The target was an archaeal methylated-DNA--protein-cysteine methyltransferase.

Target sequence: MGKLKYSTLKEITYTLLQLVPIGKVTTYKLLSEIVGKSPRLIGKVLAENKEIIVIPCHRVIKHSGDIGGYSLGIEFKKKLLEIEGLKICKIGNKLVVSKKNIVNLKEILELR

Starting antibody Fv, numbered sequentially along each chain: VH: DVQLKQSGPGLVQPSQSLSITCTVSGFSLTEDYVHWVRQSPGKGLEWLGVITNTGLTFYNAAFISRLTISKDNSKSQVFFKMNSLQANDTGIYYCGRSEFGPKIDYWGQGTSVTVSS VL: DIQMTQTTSSLSASLGDRVTISCRASQDVDFNVNWYQQKPDGTVKLLIYYADDLQSGVPSRFSGSGSGTDYSLTISNLEQEDIATYFCQQGYDLPATFGGGTKLEIK

Predicted complex (target, then binder):
């Protein structure tokens, strides 16, 4: 098996994101584990998303529940998640959602 | 070849409006974003706002009350309008393309704006 | 807003030198840092994006590094055309914000 091309990595990551339904989120950690690439590389792939309406990169958060950064601003990410039904609390200078909103993509893929 | 060409007045009187047209080539406004950035002696480079491929606009909060960004996809033109200019609005105004986020990979030539008293 | 600080406002160096320009963010920006070159005539060019990725068409003597709050741009084998002002910019949150710039001069 040869090395995974960067363009293929992006395609796989964006396809996995499309499994995350409205009102749920996934994490950089889960995506990193499934794809077999570092969380930094996952973050770069998400930052390069040109199709924000189709590919829901706003549904990727930190494992801690911190919603993290977003290419169109953290406030817009917050509003998208709130419209989708998530409750977001401010804890210190961080915006946080309950971890119960995390879809376990590993379980979905293993059920195949 | 990606290009952004800017037009608009260079001298503006206080309280008047600034209008700049950014005409783009080498990419489609339906695929990429256009950002606006200015450079002033007092504040250096400041991001002013963006219009996305779908026409969503995001503005720097300091300018949102007097700034409008719009576009005409078929003419490959992005329009910048800022009202109520004051002396501290003097500077160079740039438009710039991004494929994603605020990564501005191609910049217009700049429009020098002087607000005279 | 996230503040970007370039503490060195100007820098003098000789042709062939290696120079490093530092940039500090007021919070963790998770590699979302871009570097721009502004020539004396006002033209602006992207050099580095996402902390260490070289923009297409930019000479390999330019490189970026850093993580968290601390980032840097390195120019190896300095050439005359590198006379410019260099700006860092964070893309982690809106508004995007820029450092104050570092003007590079050749001795």
């Amino acid at each position: 098996m040869g090395k995974l091309k960067y363009s293929t990595l992006k395609e796989i990551t964006y396809t996995l994101l499309q499994l995350v339904p409205i009102g749920k989120v996934t994490t950089y950690k889960l995506l990193s584990e499934i794809v077999g690439k570092s969380p930094r590389l996952i973050g770069k792939v998400l930052a390069e998303n040109k199709e924000i309406i189709v590919i829901p990169c706003h549904r990727v958060i930190k494992h801690s529940g911190d919603i993290g950064g977003y290419s169109l601003g953290i406030e817009f990410k917050k509003k998208l998640l709130e419209i989708e039904g998530l409750k977001i609390c401010k804890i210190g200078n961080k915006l946080v959602v309950s971890k119960k909103n995390i879809v376990n993509l590993k379980e979905i893929l293993e059920l195949r | 070849d990606v290009q952004l060409k800017q037009s608009g007045p260079g001298l503006v009187q206080p309280s008047q409006s600034l209008s700049i047209t950014c005409t783009v080539s080498g990419f489609s406004l339906t695929e990429d974003y256009v950002h606006w950035v200015r450079q002033s002696p007092g504040k250096g480079l400041e991001w002013l706002g963006v219009i996305t491929n779908t026409g969503l606009t995001f503005y720097n909060a300091a300018f949102i009350s007097r700034l409008t960004i719009s576009k005409d996809n078929s003419k490959s033109q992005v329009f910048f309008k800022m009202n109520s200019l004051q002396a501290n609005d003097t500077g160079i105004y740039y438009c710039g393309r991004s494929e994603f986020g605020p990564k501005i990979d191609y910049w217009g030539q700049g429009t020098s704006v002087t607000v005279s008293s | 807003d996230i503040q970007m600080t370039q503490t060195t406002s100007s820098l003098s160096a000789s042709l062939g030198d290696r120079v490093t320009i530092s940039c500090r963010a007021s919070q963790d920006v998770d590699f979302n840092v871009n570097w721009y070159q502004q020539k004396p005539d006002g033209t602006v060019k992207l050099l580095i994006y996402y902390a260490d990725d070289l923009q297409s068409g930019v000479p390999s003597r330019f490189s970026g590094s850093g993580s968290g709050t601390d980032y840097s741009l390195t120019i190896s084998n300095l050439e005359q055309e590198d006379i410019a002002t260099y700006f860092c910019q964070q893309g982690y949150d809106l508004p995007a914000t820029f450092g104050g710039g570092t003007k590079l001069e050749i001795k």

None of these binders was made or assayed, and every structure and binding effect is a computed prediction.

The predicted effect of light-chain Asp93Asn on binding was neutral. Like the aspartate in CDR-L3, the asparagine lay against target Ile74 and hydrogen-bonded to its backbone, so the charge seemed dispensable. It also reached target Gly73, while light-chain Tyr92 lost touch with Ile74. The starting sequence remained the working design.

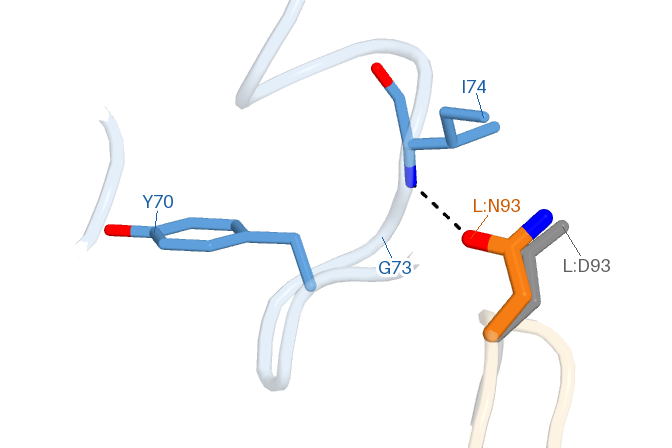
Light-chain Asp93Asn near target Tyr70, Gly73 and Ile74, with the old side chain gray, the new one orange and target residues blue. Each close-up shows one of several predicted models, with close polar atoms joined by dashes; some don't hold up in repeat predictions, and the text doesn't count them.

After heavy-chain Thr52Ile, the predicted affinity was higher. The threonine in CDR-H2 had only grazed target Leu72, whereas the isoleucine packed against both Leu72 and the target's own Ile52. A larger, nonpolar side chain probably suited these hydrophobic loop residues better. This candidate became the working design.

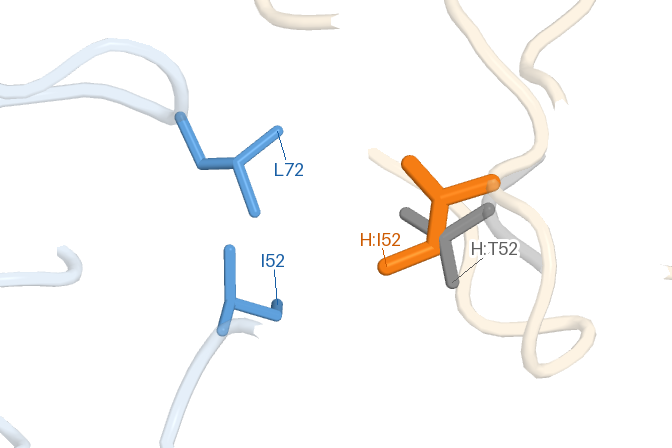
Heavy-chain Thr52Ile with target Ile52 and Leu72.

With heavy-chain Gly101Thr, the binder was predicted to grip the target worse. The glycine in CDR-H3 had just brushed target Ser71. Threonine met target Ala47, and heavy-chain Phe100 gained contacts with target Ile52, Cys57 and Tyr70, but light-chain Tyr50 lost its hydrogen bond to the backbone of target Lys44. A side chain here may have disturbed the fit, and it was not kept.

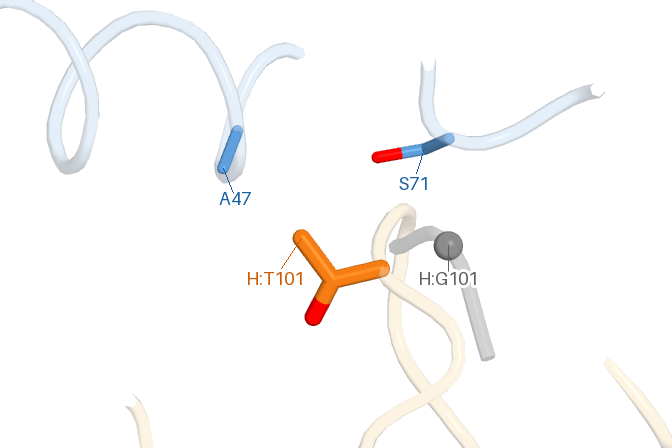
Heavy-chain Gly101Thr with target Ala47 and Ser71.

The modelled effect of light-chain Phe31Asp + Tyr92Asp was strongly negative. In CDR-L1, Asp31 traded the ring's packing against target Arg40 for a salt bridge. Tyr92 had covered target Gly68, Gly69 and Ile74 and hydrogen-bonded to Lys62 and the backbones of Gly69 and Tyr70, while Asp92 hardly reached that loop. Light-chain Tyr50 also lost a hydrogen bond to the Arg40 backbone. The new salt bridge apparently could not offset these losses, and the pair was dropped.

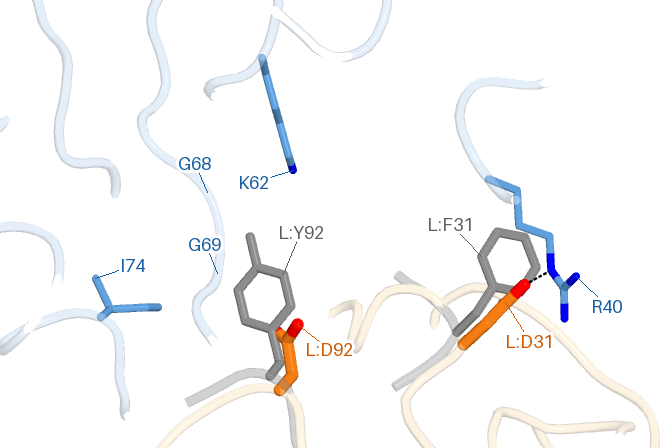
Light-chain Phe31Asp + Tyr92Asp with target Arg40, Lys62, Gly68, Gly69 and Ile74.

After heavy-chain Gly101Asp + light-chain Asp93His, the expected affinity was far lower. Gly101 had sat near target Ser71 and Asp93 against target Ile74, but this candidate could not be placed reliably on the target. Crowding at 101 would fit the threonine result, though either replacement could have been responsible. Neither was retained.

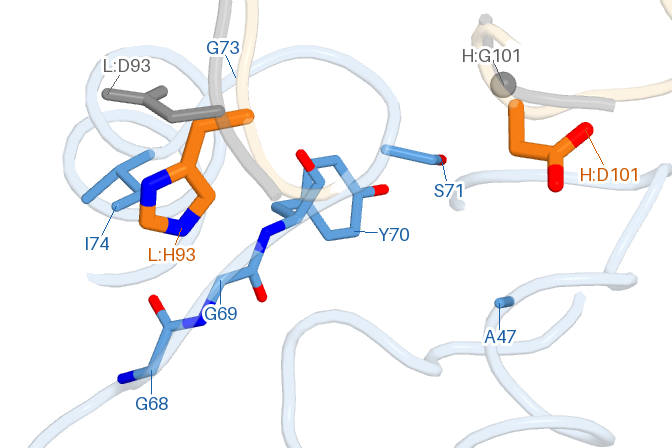
Heavy-chain Gly101Asp + light-chain Asp93His, laid onto the earlier design's pose, near target Ala47, Gly68 to Ser71, Gly73 and Ile74.

With light-chain Phe31Pro, the modelled grip was much weaker. The phenylalanine had rested against target Arg40, and the proline candidate had no dependable binding pose. Proline removed the aromatic face and may also have distorted CDR-L1. The working design kept Phe31.

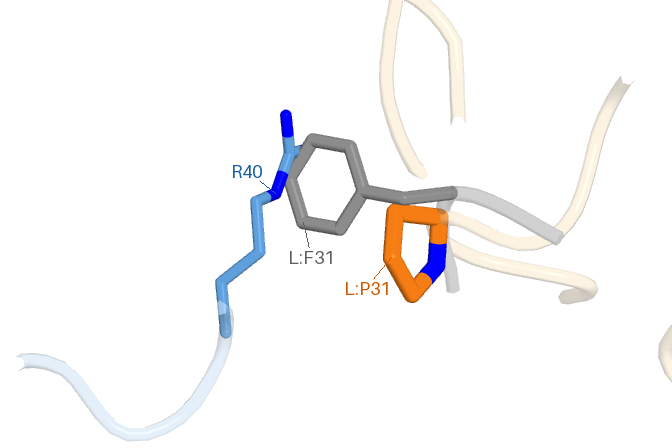
Light-chain Phe31Pro with target Arg40.

The computed effect of heavy-chain Tyr33Leu + Phe100Leu was negative. Tyr33 in CDR-H1 had skimmed target Asn49, Lys50, Ile52 and Leu72, while Leu33 made no lasting contact. Leu100 kept the phenylalanine's contact with target Glu48 and added Asn49, Ile52 and Ser71. The contacts did not clearly explain the decline, and the pair was set aside.

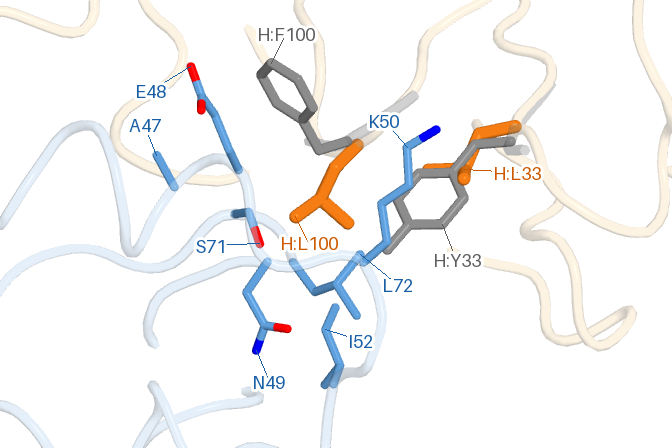
Heavy-chain Tyr33Leu + Phe100Leu with target Ala47 to Lys50, Ile52, Ser71 and Leu72.

After light-chain Tyr50Val, the predicted affinity fell. The tyrosine in CDR-L2 had lain along target Lys44 and hydrogen-bonded to the backbones of Arg40 and Lys44. Valine kept only the bond from its own backbone to Arg40, presumably because it lacked the reach and the hydroxyl. Heavy-chain Asn53 gained a hydrogen bond to the backbone of target Lys50, but the tyrosine was still preferred.

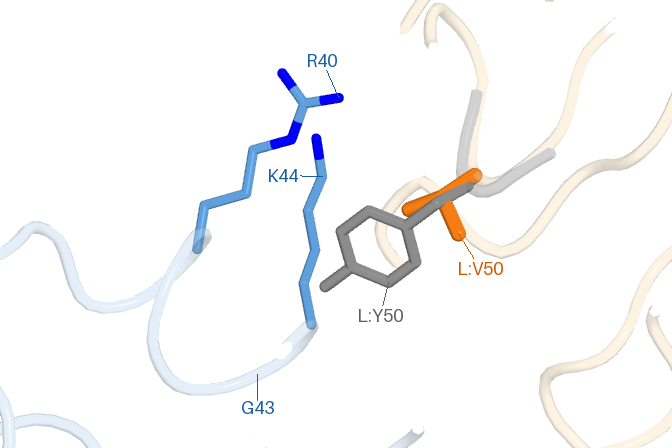
Light-chain Tyr50Val with target Arg40, Gly43 and Lys44.

With light-chain Tyr92Lys + Asp93Asn, the binder was expected to hold the target far less well. No trustworthy pose emerged to compare with the old contacts around target Gly69 and Ile74. Since Asp93Asn alone had been neutral in the starting design, the lysine was the likelier cause. It removed the ring and may have brought a positive charge near target Lys62. The candidate was discarded.

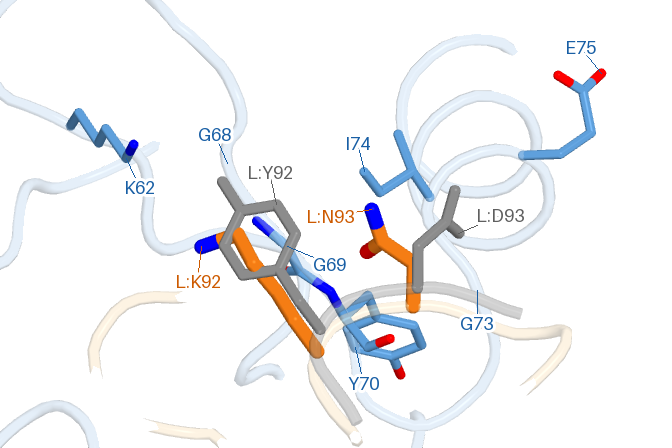
Light-chain Tyr92Lys + Asp93Asn, laid onto the earlier design's pose, near target Lys62, Gly68 to Tyr70 and Gly73 to Glu75.

The predicted effect of light-chain Asp52Ala was sharply negative. The aspartate in CDR-L2 had formed a salt bridge with target Arg40. Alanine had no stable contact and the binder adopted another pose, which suggested that the bridge helped to orient it. Asp52 stayed.

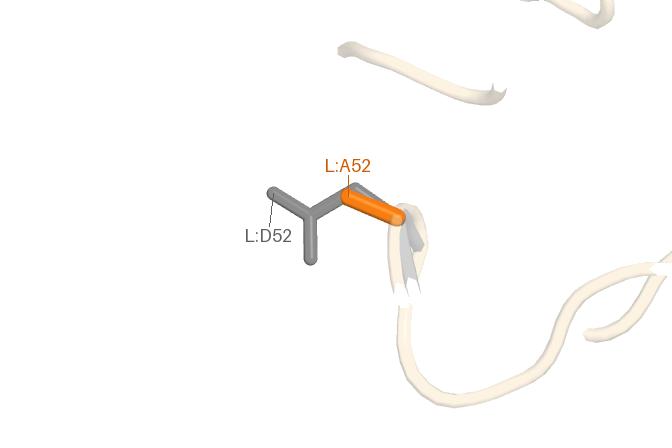
Light-chain Asp52Ala, with the old binder laid onto the new pose and no target residue close enough to draw.

After light-chain Tyr50Ile + Asp52Asn, the computed affinity was lower. Isoleucine still leaned on target Lys44, as light-chain Asp53 now did too, but the tyrosine's hydrogen bonds were gone. Asn52 made a hydrogen bond to target Arg40 in place of the salt bridge. Both replacements plausibly loosened the hold on this helix, and neither was carried forward.

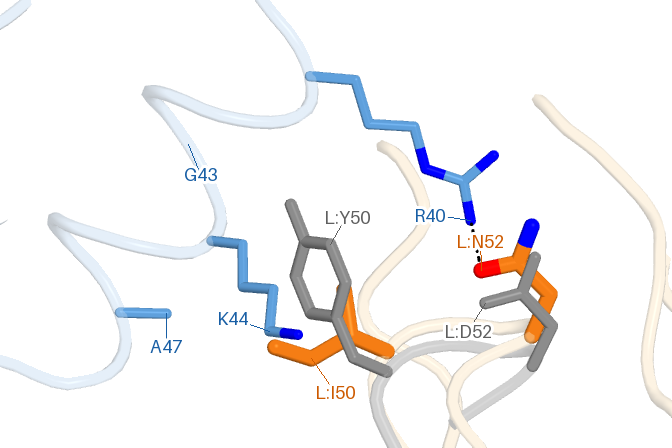
Light-chain Tyr50Ile + Asp52Asn with target Arg40, Gly43, Lys44 and Ala47.

With heavy-chain Tyr33Met, the predicted grip was about the same. Methionine gave up the tyrosine's faint contacts with target Asn49, Lys50, Ile52 and Leu72, so these probably contributed little. That hinted that position 100 lay behind the decline with the two leucines, although Leu33 was never tried alone. The working design was unchanged.

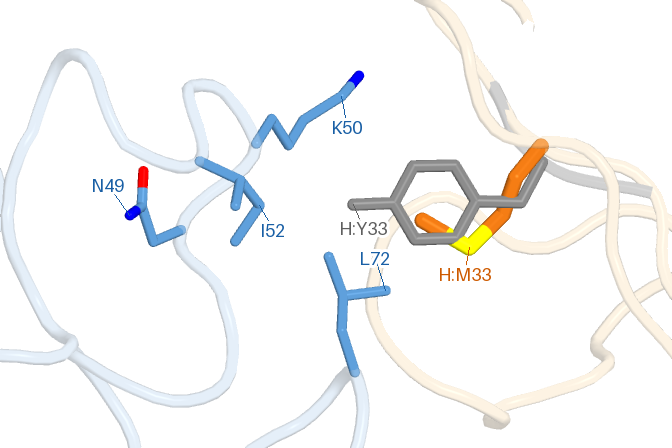
Heavy-chain Tyr33Met with target Asn49, Lys50, Ile52 and Leu72.

The modelled effect of heavy-chain Phe58Tyr + light-chain Asp52Glu was strongly negative, and the pose changed. Phe58 in CDR-H2 had packed against target Leu72 and Phe76, whereas Tyr58 ended up at target Ile91 and Gly92. Glu52 kept the charge but lost the bridge to target Arg40. Either the added hydroxyl or the longer acid could have upset the fit, and both were rejected.

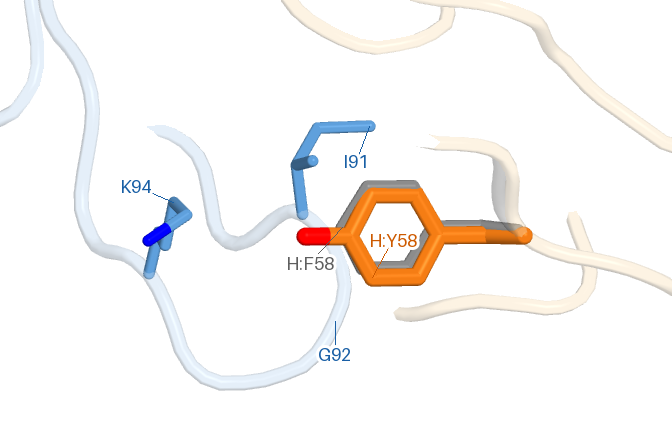
Heavy-chain Phe58Tyr, with the old binder laid onto the new pose, near target Ile91, Gly92 and Lys94.

After heavy-chain Phe100His, the expected affinity rose. Histidine preserved the packing against target Glu48 and added a hydrogen bond to the backbone of target Ala47. Unlike phenylalanine or leucine, its side chain could serve as a polar partner for this helix end, which likely explained the gain. This candidate became the working design.

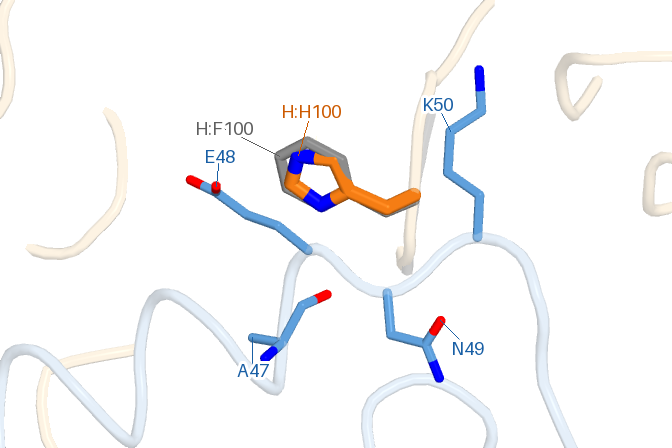
Heavy-chain Phe100His with target Ala47, Glu48, Asn49 and Lys50.

With heavy-chain Glu31Lys + light-chain Gly91Phe, the binder was predicted to grip better. In CDR-H1, Glu31 had hydrogen-bonded through its backbone to target Lys50, while Lys31 made no persistent contact. In CDR-L3, Phe91 grazed target Tyr70 and Ser71 as the glycine had, and also Ala47. The clearest gain was indirect, as the light-chain framework residue Tyr49 now packed against target Lys44 and Glu48. Neither replacement could be credited separately, and both were kept.

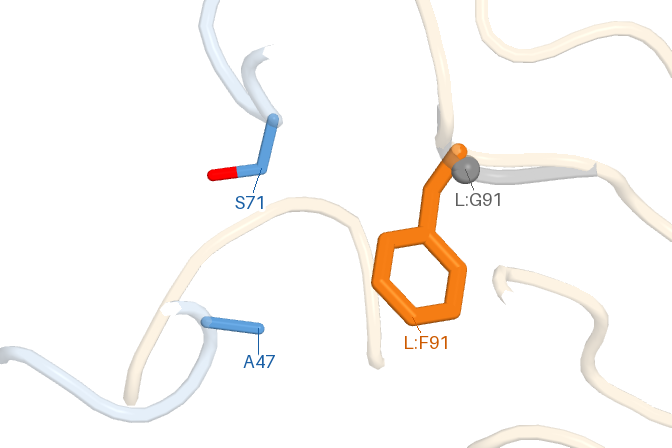
Light-chain Gly91Phe with target Ala47 and Ser71.

That candidate was the best overall, carrying heavy-chain Glu31Lys + Thr52Ile + Phe100His and light-chain Gly91Phe. It had a confidently modelled interface and was predicted to bind far better than the starting design.

Final sequence: VH: DVQLKQSGPGLVQPSQSLSITCTVSGFSLTKDYVHWVRQSPGKGLEWLGVIINTGLTFYNAAFISRLTISKDNSKSQVFFKMNSLQANDTGIYYCGRSEHGPKIDYWGQGTSVTVSS VL: DIQMTQTTSSLSASLGDRVTISCRASQDVDFNVNWYQQKPDGTVKLLIYYADDLQSGVPSRFSGSGSGTDYSLTISNLEQEDIATYFCQQFYDLPATFGGGTKLEIK

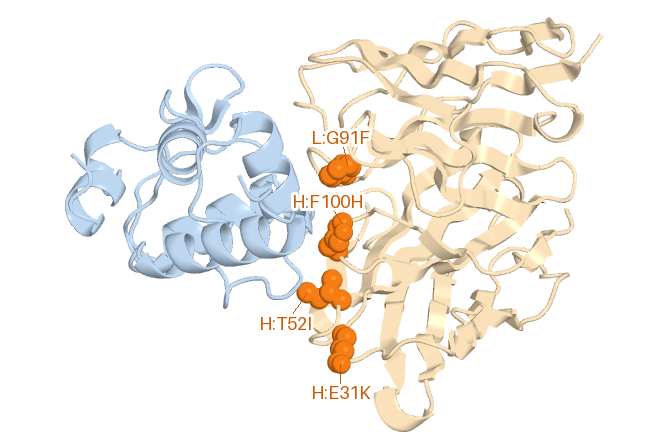
The whole final complex, with the target pale blue, the binder pale orange and the side chains that differ from the start as orange spheres.

The predictions favored holding two parts of the target at once. Along the helix from Arg40 to Glu48, they favored an aromatic ring at light-chain 31, tyrosine at light-chain 50 for packing and backbone hydrogen bonds, aspartate at light-chain 52 to pair with Arg40, and a polar ring, histidine, at heavy-chain 100. Light-chain Asp53 and heavy-chain Glu99 formed further salt bridges with target Lys44 and Lys50, but were never varied.

Along the target's stretch from Gly68 to Phe76, they favored tyrosine at light-chain 92 and hydrophobic side chains around Leu72, supplied by heavy-chain Ile52 and Phe58 and the unvaried light-chain Leu94. The evidence for Tyr92 and Phe58 came from contacts and paired replacements only. Light-chain 93 tolerated asparagine, and heavy-chain 33 tolerated methionine.

The predictions argued against a side chain at heavy-chain 101, proline at light-chain 31, a small aliphatic residue at light-chain 50, loss of the aspartate at light-chain 52 and, less directly, a charge at light-chain 92. Extra contacts or a new salt bridge did not help in candidates that also lost established hydrogen bonds.